# An antibody Fv against FerE, position by position

The target was FerE, a protein from Gammaproteobacteria, and the sequence used may represent a single domain of it.

Target sequence: MTVYKISLINCMEQTDIECSDDEYIIDAAEKAGVELPYSCRAGACSTCVCLAISGTYDNSDQSFLDDEQISKGYLLACTAYPTSDVTMYTHLEKNLY

The binder was an antibody Fv of 223 residues.

Starting design: VH: QVQLQESGPGLVKPSETLSLTCTVSGFSVSTYSLHWVRQAPGKGLEWLGVIDTSGDTNYNTPFTSRLTISVDTSKNQFSLKLSSVTAADTAVYYCAREDAIVFDHWGQGTLVTVSS VL: EIVLTQSPDFQSVTPKEKVTITCRASQSVSYRLHWYQQKPDQSPKLLIKHASNLESGIPSRFSGSGSGTDFTLTINSLEAEDAATYYCQQLYGGSSTFGQGTKLEIK

Computed backbone of the complex, before any changes:
Amino acid sequence: MTVYKISLINCMEQTDIECSDDEYIIDAAEKAGVELPYSCRAGACSTCVCLAISGTYDNSDQSFLDDEQISKGYLLACTAYPTSDVTMYTHLEKNLY
Amino acid sequence: QVQLQESGPGLVKPSETLSLTCTVSGFSVSTYSLHWVRQAPGKGLEWLGVIDTSGDTNYNTPFTSRLTISVDTSKNQFSLKLSSVTAADTAVYYCAREDAIVFDHWGQGTLVTVSS
Amino acid sequence: EIVLTQSPDFQSVTPKEKVTITCRASQSVSYRLHWYQQKPDQSPKLLIKHASNLESGIPSRFSGSGSGTDFTLTINSLEAEDAATYYCQQLYGGSSTFGQGTKLEIK
Repeated sequence: MTVYKISLINCMEQTDIECSDDEYIIDAAEKAGVELPYSCRAGACSTCVCLAISGTYDNSDQSFLDDEQISKGYLLACTAYPTSDVTMYTHLEKNLY
Repeated sequence: QVQLQESGPGLVKPSETLSLTCTVSGFSVSTYSLHWVRQAPGKGLEWLGVIDTSGDTNYNTPFTSRLTISVDTSKNQFSLKLSSVTAADTAVYYCAREDAIVFDHWGQGTLVTVSS
Repeated sequence: EIVLTQSPDFQSVTPKEKVTITCRASQSVSYRLHWYQQKPDQSPKLLIKHASNLESGIPSRFSGSGSGTDFTLTINSLEAEDAATYYCQQLYGGSSTFGQGTKLEIK
């Protein structure tokens, strides 16, 4: 397993956490003391939505976002695994709609 | 297929109100933040304002007393009213959709000339 | 208010050259900086989003870099069709501003 750096941008604040490639990003954030929004934690709602602006990730466990949203860089932190270092905007549920 | 189309009078007299409508298709006006931008002939882009998914508006500072942006969900349209126009308001007016913190679709633009 | 200052305002360029356009923000915008291309009588077209992400369908000769206050748009090996005006844009919190524009001409 490989550990990646995840840069979480909330407003103008950047917080970096470590996340392994077999760990959901929201779980890694919780271990690092960073609170991200969530509701279902099962990839079936939009509360944990983030927007990736760089890096790669596996979002195959999610069931809420459509193909267009995924292609724009949206991901659900509650079901996404990193496959590289990732930079993302957090706290975005309002922007999704 | 997402589309935005501006419409309205091409000529407006000084001191009157410029009124434009953006008709959208392929999405609902209620589900995206929607913006107006203008461009005077030979000049750069100027952001005018936004209406968000909650119906809240924010206007660029020079326009706060003259600009109204509103939405009509039944017609799937949003509109711009700019009061007390002068020749300085002559421009091409664009509507644009915000998604993922970027303007992903623009209308074609409509020229409005302010002249006696 | 966040002011974006582009440089240069105008540049005459030869095809195949590398072109660099800069955008400086009056305060940090993080990665919330986008680049648009506008050809005469056309709407602006999104090129680069979030400082460095190439929009789908845009040729790979375009690239963007930077964060915070200093950003760069690069065109590697300019083509004739790239003659246009280029704008940077910041967008955050229901507010936006554009740079003054950079016009590229082919010569």

Residues are numbered sequentially along each chain shown, without an antibody numbering scheme. Every structure and every change in binding was computed, and none was measured.

The site on FerE combined strand residues, including I9, L51, I53, Y74 and Y89, with a loop bearing C11 and M12. Alongside this largely hydrophobic surface lay Y97 and the helical residues K72, K94 and N95. In the starting design, the light chain covered target I9, C11, M12 and I53, CDR-H3 reached L51, K72 and Y74, and both chains met Y89. Each variant was compared with the parent sequence, meaning the best design up to that point.

## CDR-H2 and the light-chain loops

Carrying heavy-chain T53M, the binder was predicted to bind like the parent sequence. This CDR-H2 threonine only grazed target K94 and Y97, whereas the longer methionine packed against N95 and Y97. The light chain also gained contacts with target C11 and Y89. These additions brought no evident benefit, so threonine stayed.

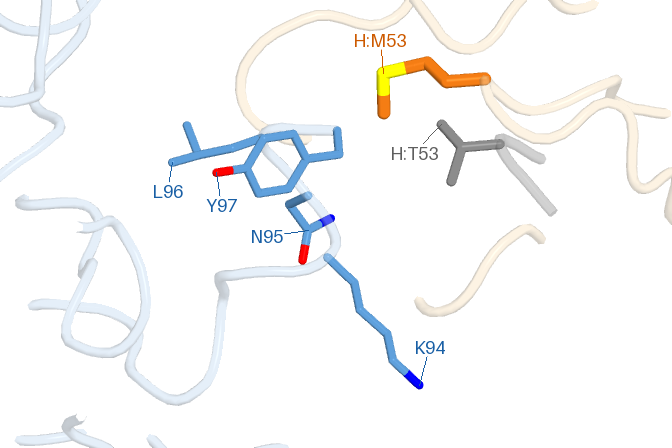
Heavy-chain T53M is shown with the old side chain in gray, the new one in orange, and target K94, N95, L96 and Y97 in blue. Here and below, any dashes link polar atoms that lie close in one sampled model; the text follows the consensus of the predictions, so the two can differ.

Given light-chain S30V, the binder was expected to bind FerE better. Serine at this CDR-L1 position scarcely reached target I9 and M12, while valine packed against both, and light-chain H50 gained a hydrogen bond to target Y89. A branched nonpolar side chain probably suited these hydrophobic neighbors better than a small hydroxyl group did. This variant became the parent sequence.

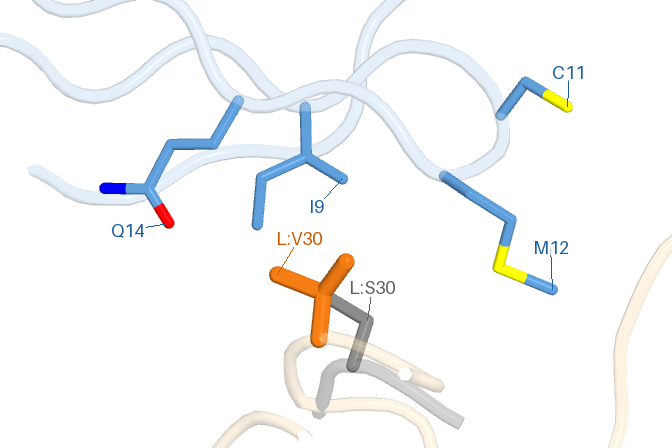
Light-chain S30V is shown with target I9, C11, M12 and Q14.

For the light-chain V30H variant, predicted binding was weaker than the parent's. Histidine kept valine's contacts with target I9 and M12 and added hydrogen bonds to Q14 and the M12 backbone. Target Y89 gained a hydrogen bond to the light-chain R32 backbone but lost its bond to light-chain H50. Stripping water from a polar ring may have cost more than the new bonds repaid, and valine was retained.

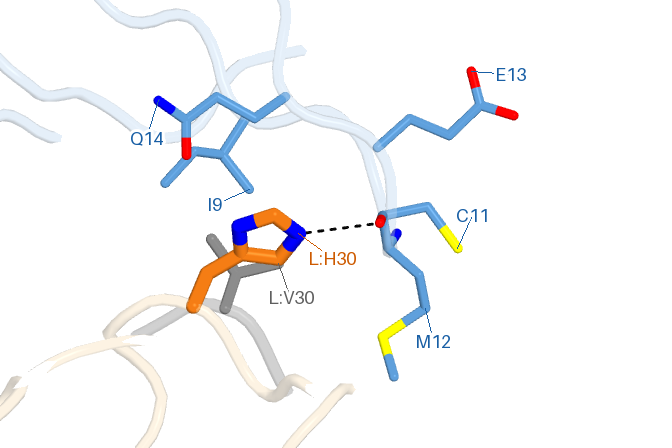
Light-chain V30H is shown with target I9, M12 and Q14.

With heavy-chain S54D, the binder was modelled as binding much like the parent. The CDR-H2 serine had no stable contact with FerE, and aspartate only brushed target K94. The charges were complementary, but the contact was apparently too marginal to matter, and the parent was unchanged.

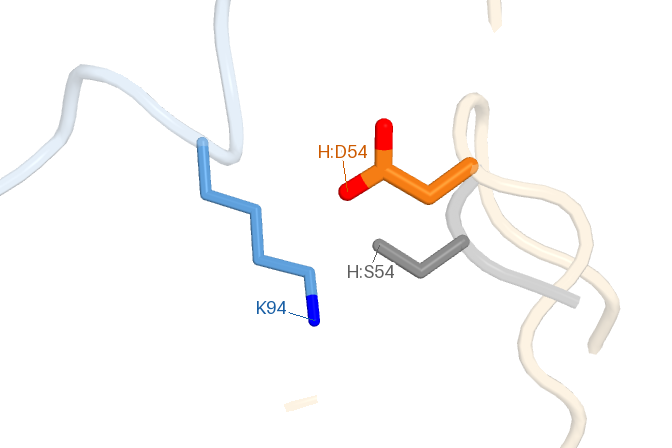
Heavy-chain S54D is shown with target K94.

When given light-chain R32Y, the binder was predicted to bind no differently. Both side chains at this CDR-L1 position hydrogen-bonded to the target C11 backbone and lay against Y89, and tyrosine added packing with C11 and M12. The shared contacts may have mattered more than the charge or the added packing. Arginine stayed.

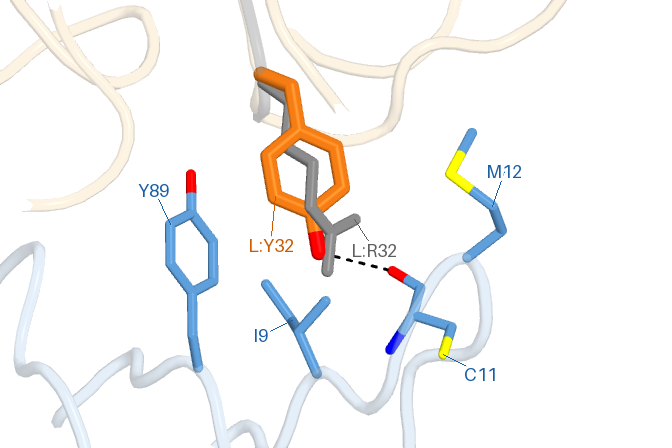
Light-chain R32Y is shown with target I9, C11, M12 and Y89.

For the variant combining light-chain H50S and Y92D, binding was expected to be weaker than the parent's. In CDR-L2, serine preserved the contact with target I53 and the hydrogen bond to Y89, but lacked histidine's packing against that ring. In CDR-L3, aspartate kept target M12 and lost C11. Elsewhere, CDR-L1 gained contacts while CDR-H3 lost some. Replacing two rings with small polar groups plausibly left hydrophobic surface less well covered, although their separate effects were unknown. Neither substitution was kept.

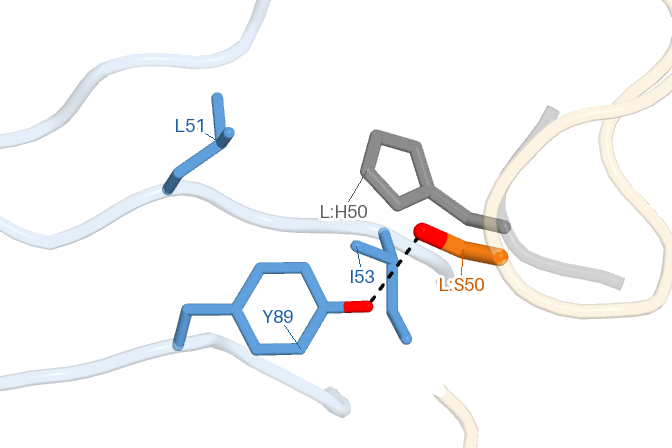
Light-chain H50S is shown with target L51, I53 and Y89.

Carrying light-chain V30I, the binder matched the parent in predicted binding. Isoleucine met target I9 and M12 just as valine had, suggesting that either branched hydrocarbon satisfied this patch and that the extra carbon added little. Valine remained.

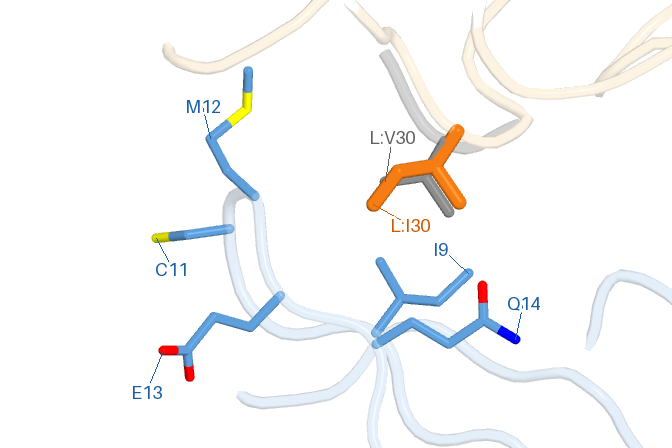
Light-chain V30I is shown with target I9, M12 and Q14.

## The surface around target K72, Y89 and Y97

Given heavy-chain D99N and light-chain Y31F together, the binder was expected to bind FerE worse. In CDR-H3, asparagine still rested against target K72 but could not form aspartate's salt bridge. In CDR-L1, phenylalanine kept tyrosine's contacts with target I9, I53 and T87, adding packing and a backbone hydrogen bond with Y89. Salt bridges also appeared from heavy-chain R97 to target E68 and from heavy-chain D104 to target K72. The missing charge offered a plausible explanation, but the missing hydroxyl could also have contributed. The pair was dropped.

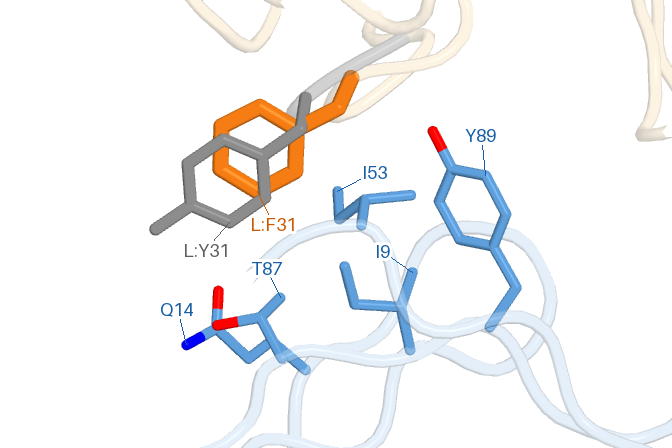
Light-chain Y31F is shown with target I9, I53, T87 and Y89.

For the heavy-chain T31W variant, computed binding was on par with the parent's. This CDR-H1 threonine made only glancing contact with target Y97, and even tryptophan merely skimmed L96 and Y97. The large ring apparently found no surface to settle against, and it was not carried forward.

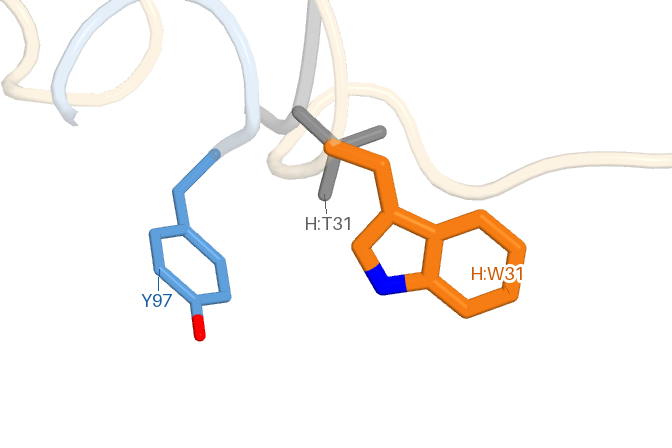
Heavy-chain T31W is shown with target Y97.

Carrying heavy-chain T31L and Y32Q, the binder was predicted to bind about as well as the parent. Leucine, like threonine, hardly met target Y97, while glutamine gave up tyrosine's faint contacts with target K72 and Y97. These CDR-H1 side chains seemed to contribute little directly, and the parent stood.

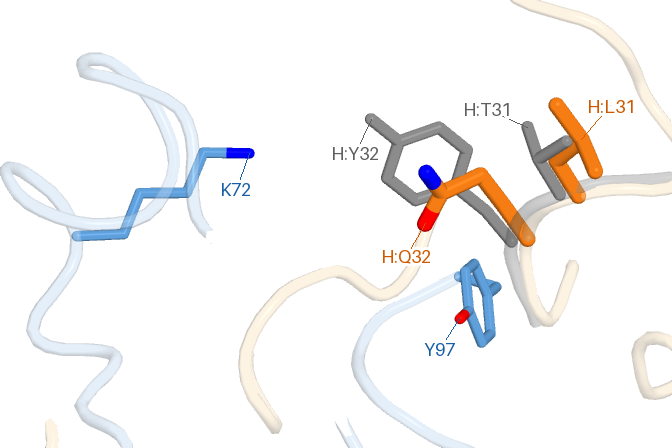
Heavy-chain T31L and Y32Q are shown with target K72 and Y97.

When given heavy-chain A100R, the binder was expected to bind less well. The CDR-H3 alanine sat against target L51 and Y74. Arginine kept both contacts and reached target K72, while heavy-chain D99 lost its packing against that lysine and heavy-chain R97 no longer lay near it. A long, positive side chain probably crowded this spot or was repelled by the lysine. Alanine was retained.

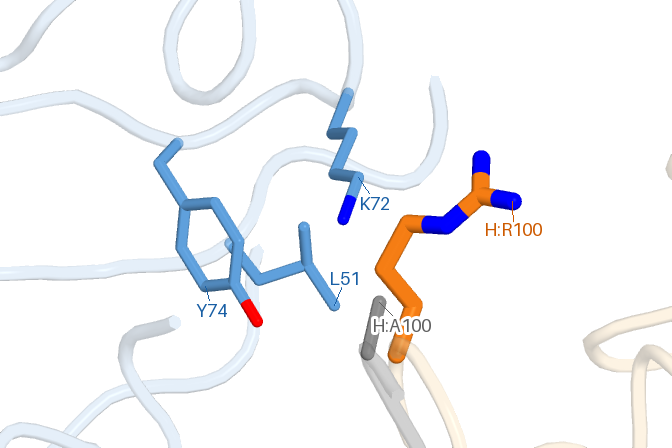
Heavy-chain A100R is shown with target L51, K72 and Y74.

For the heavy-chain I101L variant, predicted binding was stronger than the parent's. Isoleucine in CDR-H3 packed against target L51 and Y89, and leucine held both while extending to N95. The two residues are isomers, so the gain probably came from shape: leucine branches farther from the backbone and places its methyl groups differently. This variant became the parent sequence.

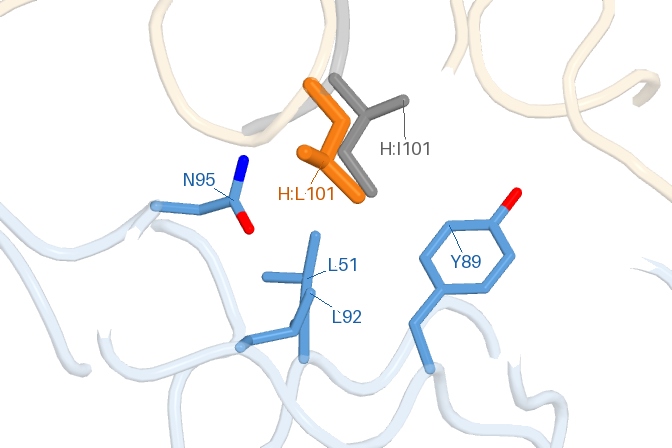
Heavy-chain I101L is shown with target L51, Y89, L92 and N95.

## CDR-L3 at target M12 and CDR-H2 near target K94

With light-chain Y92L, the binder was modelled as binding like the parent. Leucine covered target C11 and M12 as tyrosine had, suggesting that these sulfur-containing residues accepted an aliphatic partner as readily as an aromatic one. Tyrosine stayed.

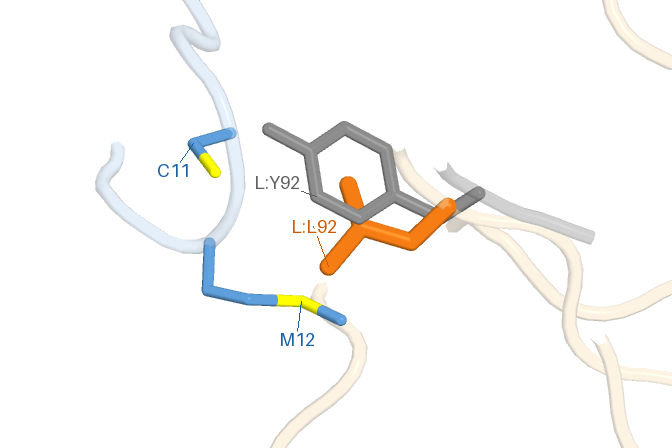
Light-chain Y92L is shown with target C11 and M12.

Given heavy-chain S54D, now in the parent containing heavy-chain L101, the binder was expected to bind no differently. Where serine had no lasting contact, aspartate formed a salt bridge with target K94, but heavy-chain T53 lost its packing against target Y97. Salt bridges compete with water and often yield little net gain, which may have applied here. The parent was unchanged.

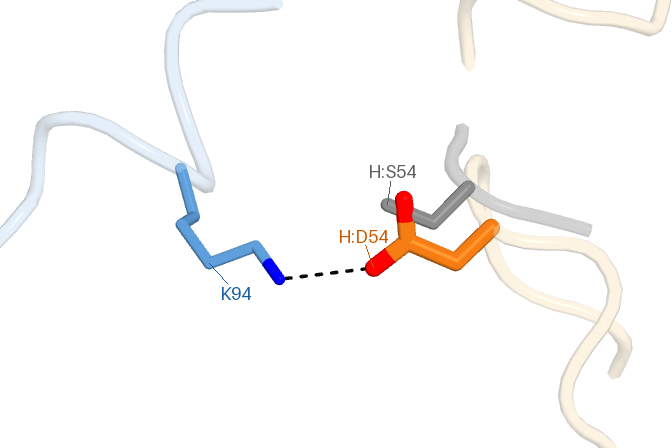
Heavy-chain S54D is shown beside target K94.

For the variant pairing heavy-chain Y32H with S54D, binding was predicted to be stronger than the parent's. Aspartate again bridged to target K94. Tyrosine had only grazed target K72, and histidine made no stable contact with FerE. Light-chain V29 gained packing with target M12, while heavy-chain T53 and D99 lost theirs with target Y97 and K72, respectively. Since S54D alone had made no clear difference, histidine appeared to contribute, by itself or jointly with aspartate, though the contacts did not explain how. Both substitutions entered the parent sequence.

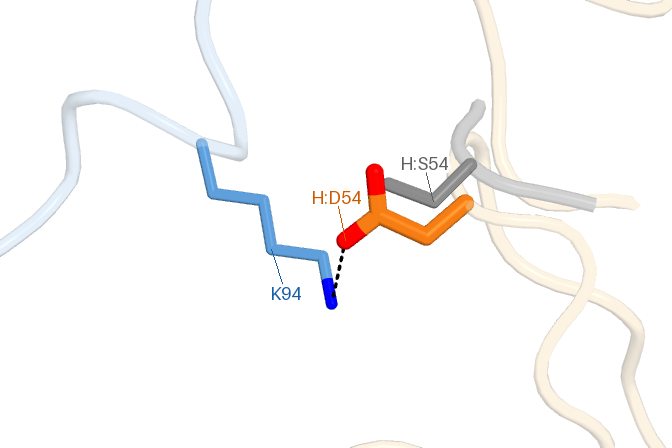
Heavy-chain S54D, one substitution of the pair, is shown with target K94.

## CDR-H3, CDR-H1 and CDR-L1

Carrying heavy-chain A100K, the binder was predicted to bind far worse than the parent. Alanine had rested against target Y74, but the lysine variant could not be placed reliably on FerE, so its contacts were unknown. Together with the arginine result, this suggested a poor tolerance for long, positive side chains here, without separating size from charge. Alanine remained.

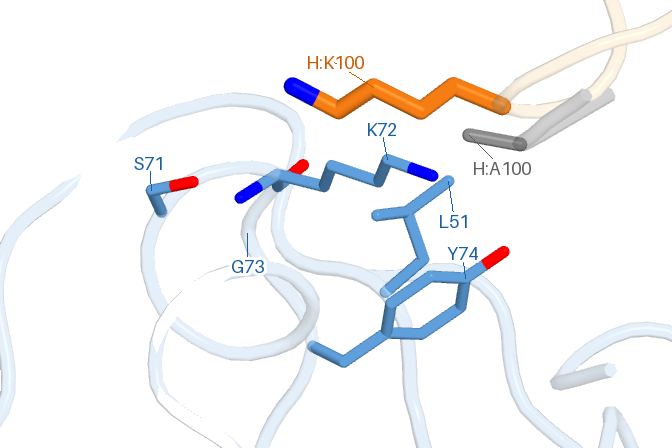
Heavy-chain A100K is shown with target L51, K72 and Y74.

When given heavy-chain T31S and light-chain V30H, the binder was expected to bind far worse. In this parent, the threonine packed against target Y97, which serine only brushed. Histidine kept target I9 but exchanged valine's packing with M12 for a hydrogen bond to its backbone. Light-chain V29 and R32 also lost their packing with target M12, and light-chain Y31 lost its backbone hydrogen bond to target Y89, although CDR-H3 regained some contacts. V30H had been unfavorable alone, so disruption of CDR-L1 was a likely contributor, but the share due to T31S was unresolved. Neither was kept.

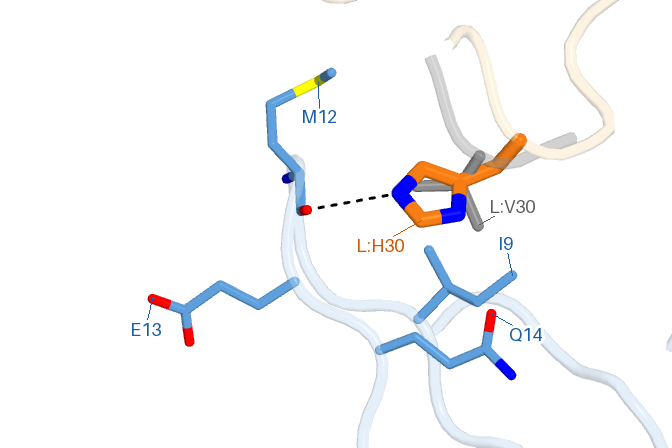
Light-chain V30H is shown with target I9, M12, E13 and Q14.

## The whole interface

The best design overall carried light-chain S30V and heavy-chain Y32H, S54D and I101L. It was predicted to bind far better than the starting design, and its interface was modelled with confidence.

Final design: VH: QVQLQESGPGLVKPSETLSLTCTVSGFSVSTHSLHWVRQAPGKGLEWLGVIDTDGDTNYNTPFTSRLTISVDTSKNQFSLKLSSVTAADTAVYYCAREDALVFDHWGQGTLVTVSS VL: EIVLTQSPDFQSVTPKEKVTITCRASQSVVYRLHWYQQKPDQSPKLLIKHASNLESGIPSRFSGSGSGTDFTLTINSLEAEDAATYYCQQLYGGSSTFGQGTKLEIK

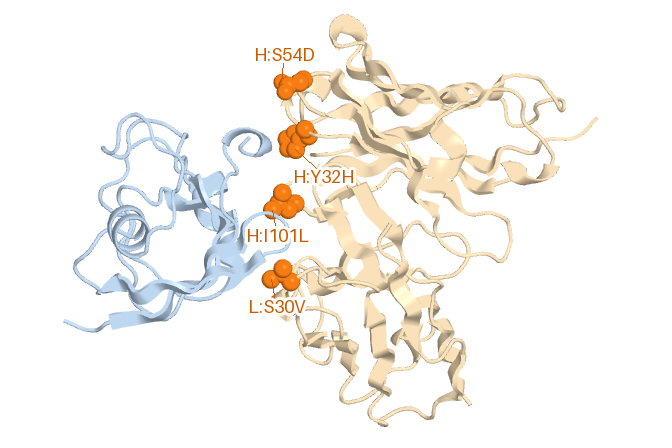
The final complex is shown with FerE in pale blue, the binder in pale orange, and the side chains that differ from the start as orange spheres.

In the light chain, the predictions favored nonpolar cover for target I9, C11 and M12: valine or isoleucine at light-chain position 30, and tyrosine or leucine at 92. Light-chain position 32 accepted arginine or tyrosine, each able to bond to the target C11 backbone while lying against Y89. Light-chain Y31 and H50 engaged target I53 and Y89, and light-chain N53 bonded to the target I53 backbone.

In the heavy chain, the predictions favored a small alanine at position 100 against target Y74, and leucine at 101 among target L51, Y89, L92 and N95. Acidic side chains met the lysines, with heavy-chain D99 at target K72 and heavy-chain D52 and D54 at target K94, although D54 was favored only together with heavy-chain H32.

Extra bulk at heavy-chain positions 31 and 53 offered no predicted gain. The predictions argued against arginine or lysine at heavy-chain position 100 and histidine at light-chain position 30, and against two pairs: light-chain H50S with Y92D, and heavy-chain D99N with light-chain Y31F. Overall, they favored closely fitted hydrophobic side chains on FerE's nonpolar surface, with acidic partners for the lysines beside it.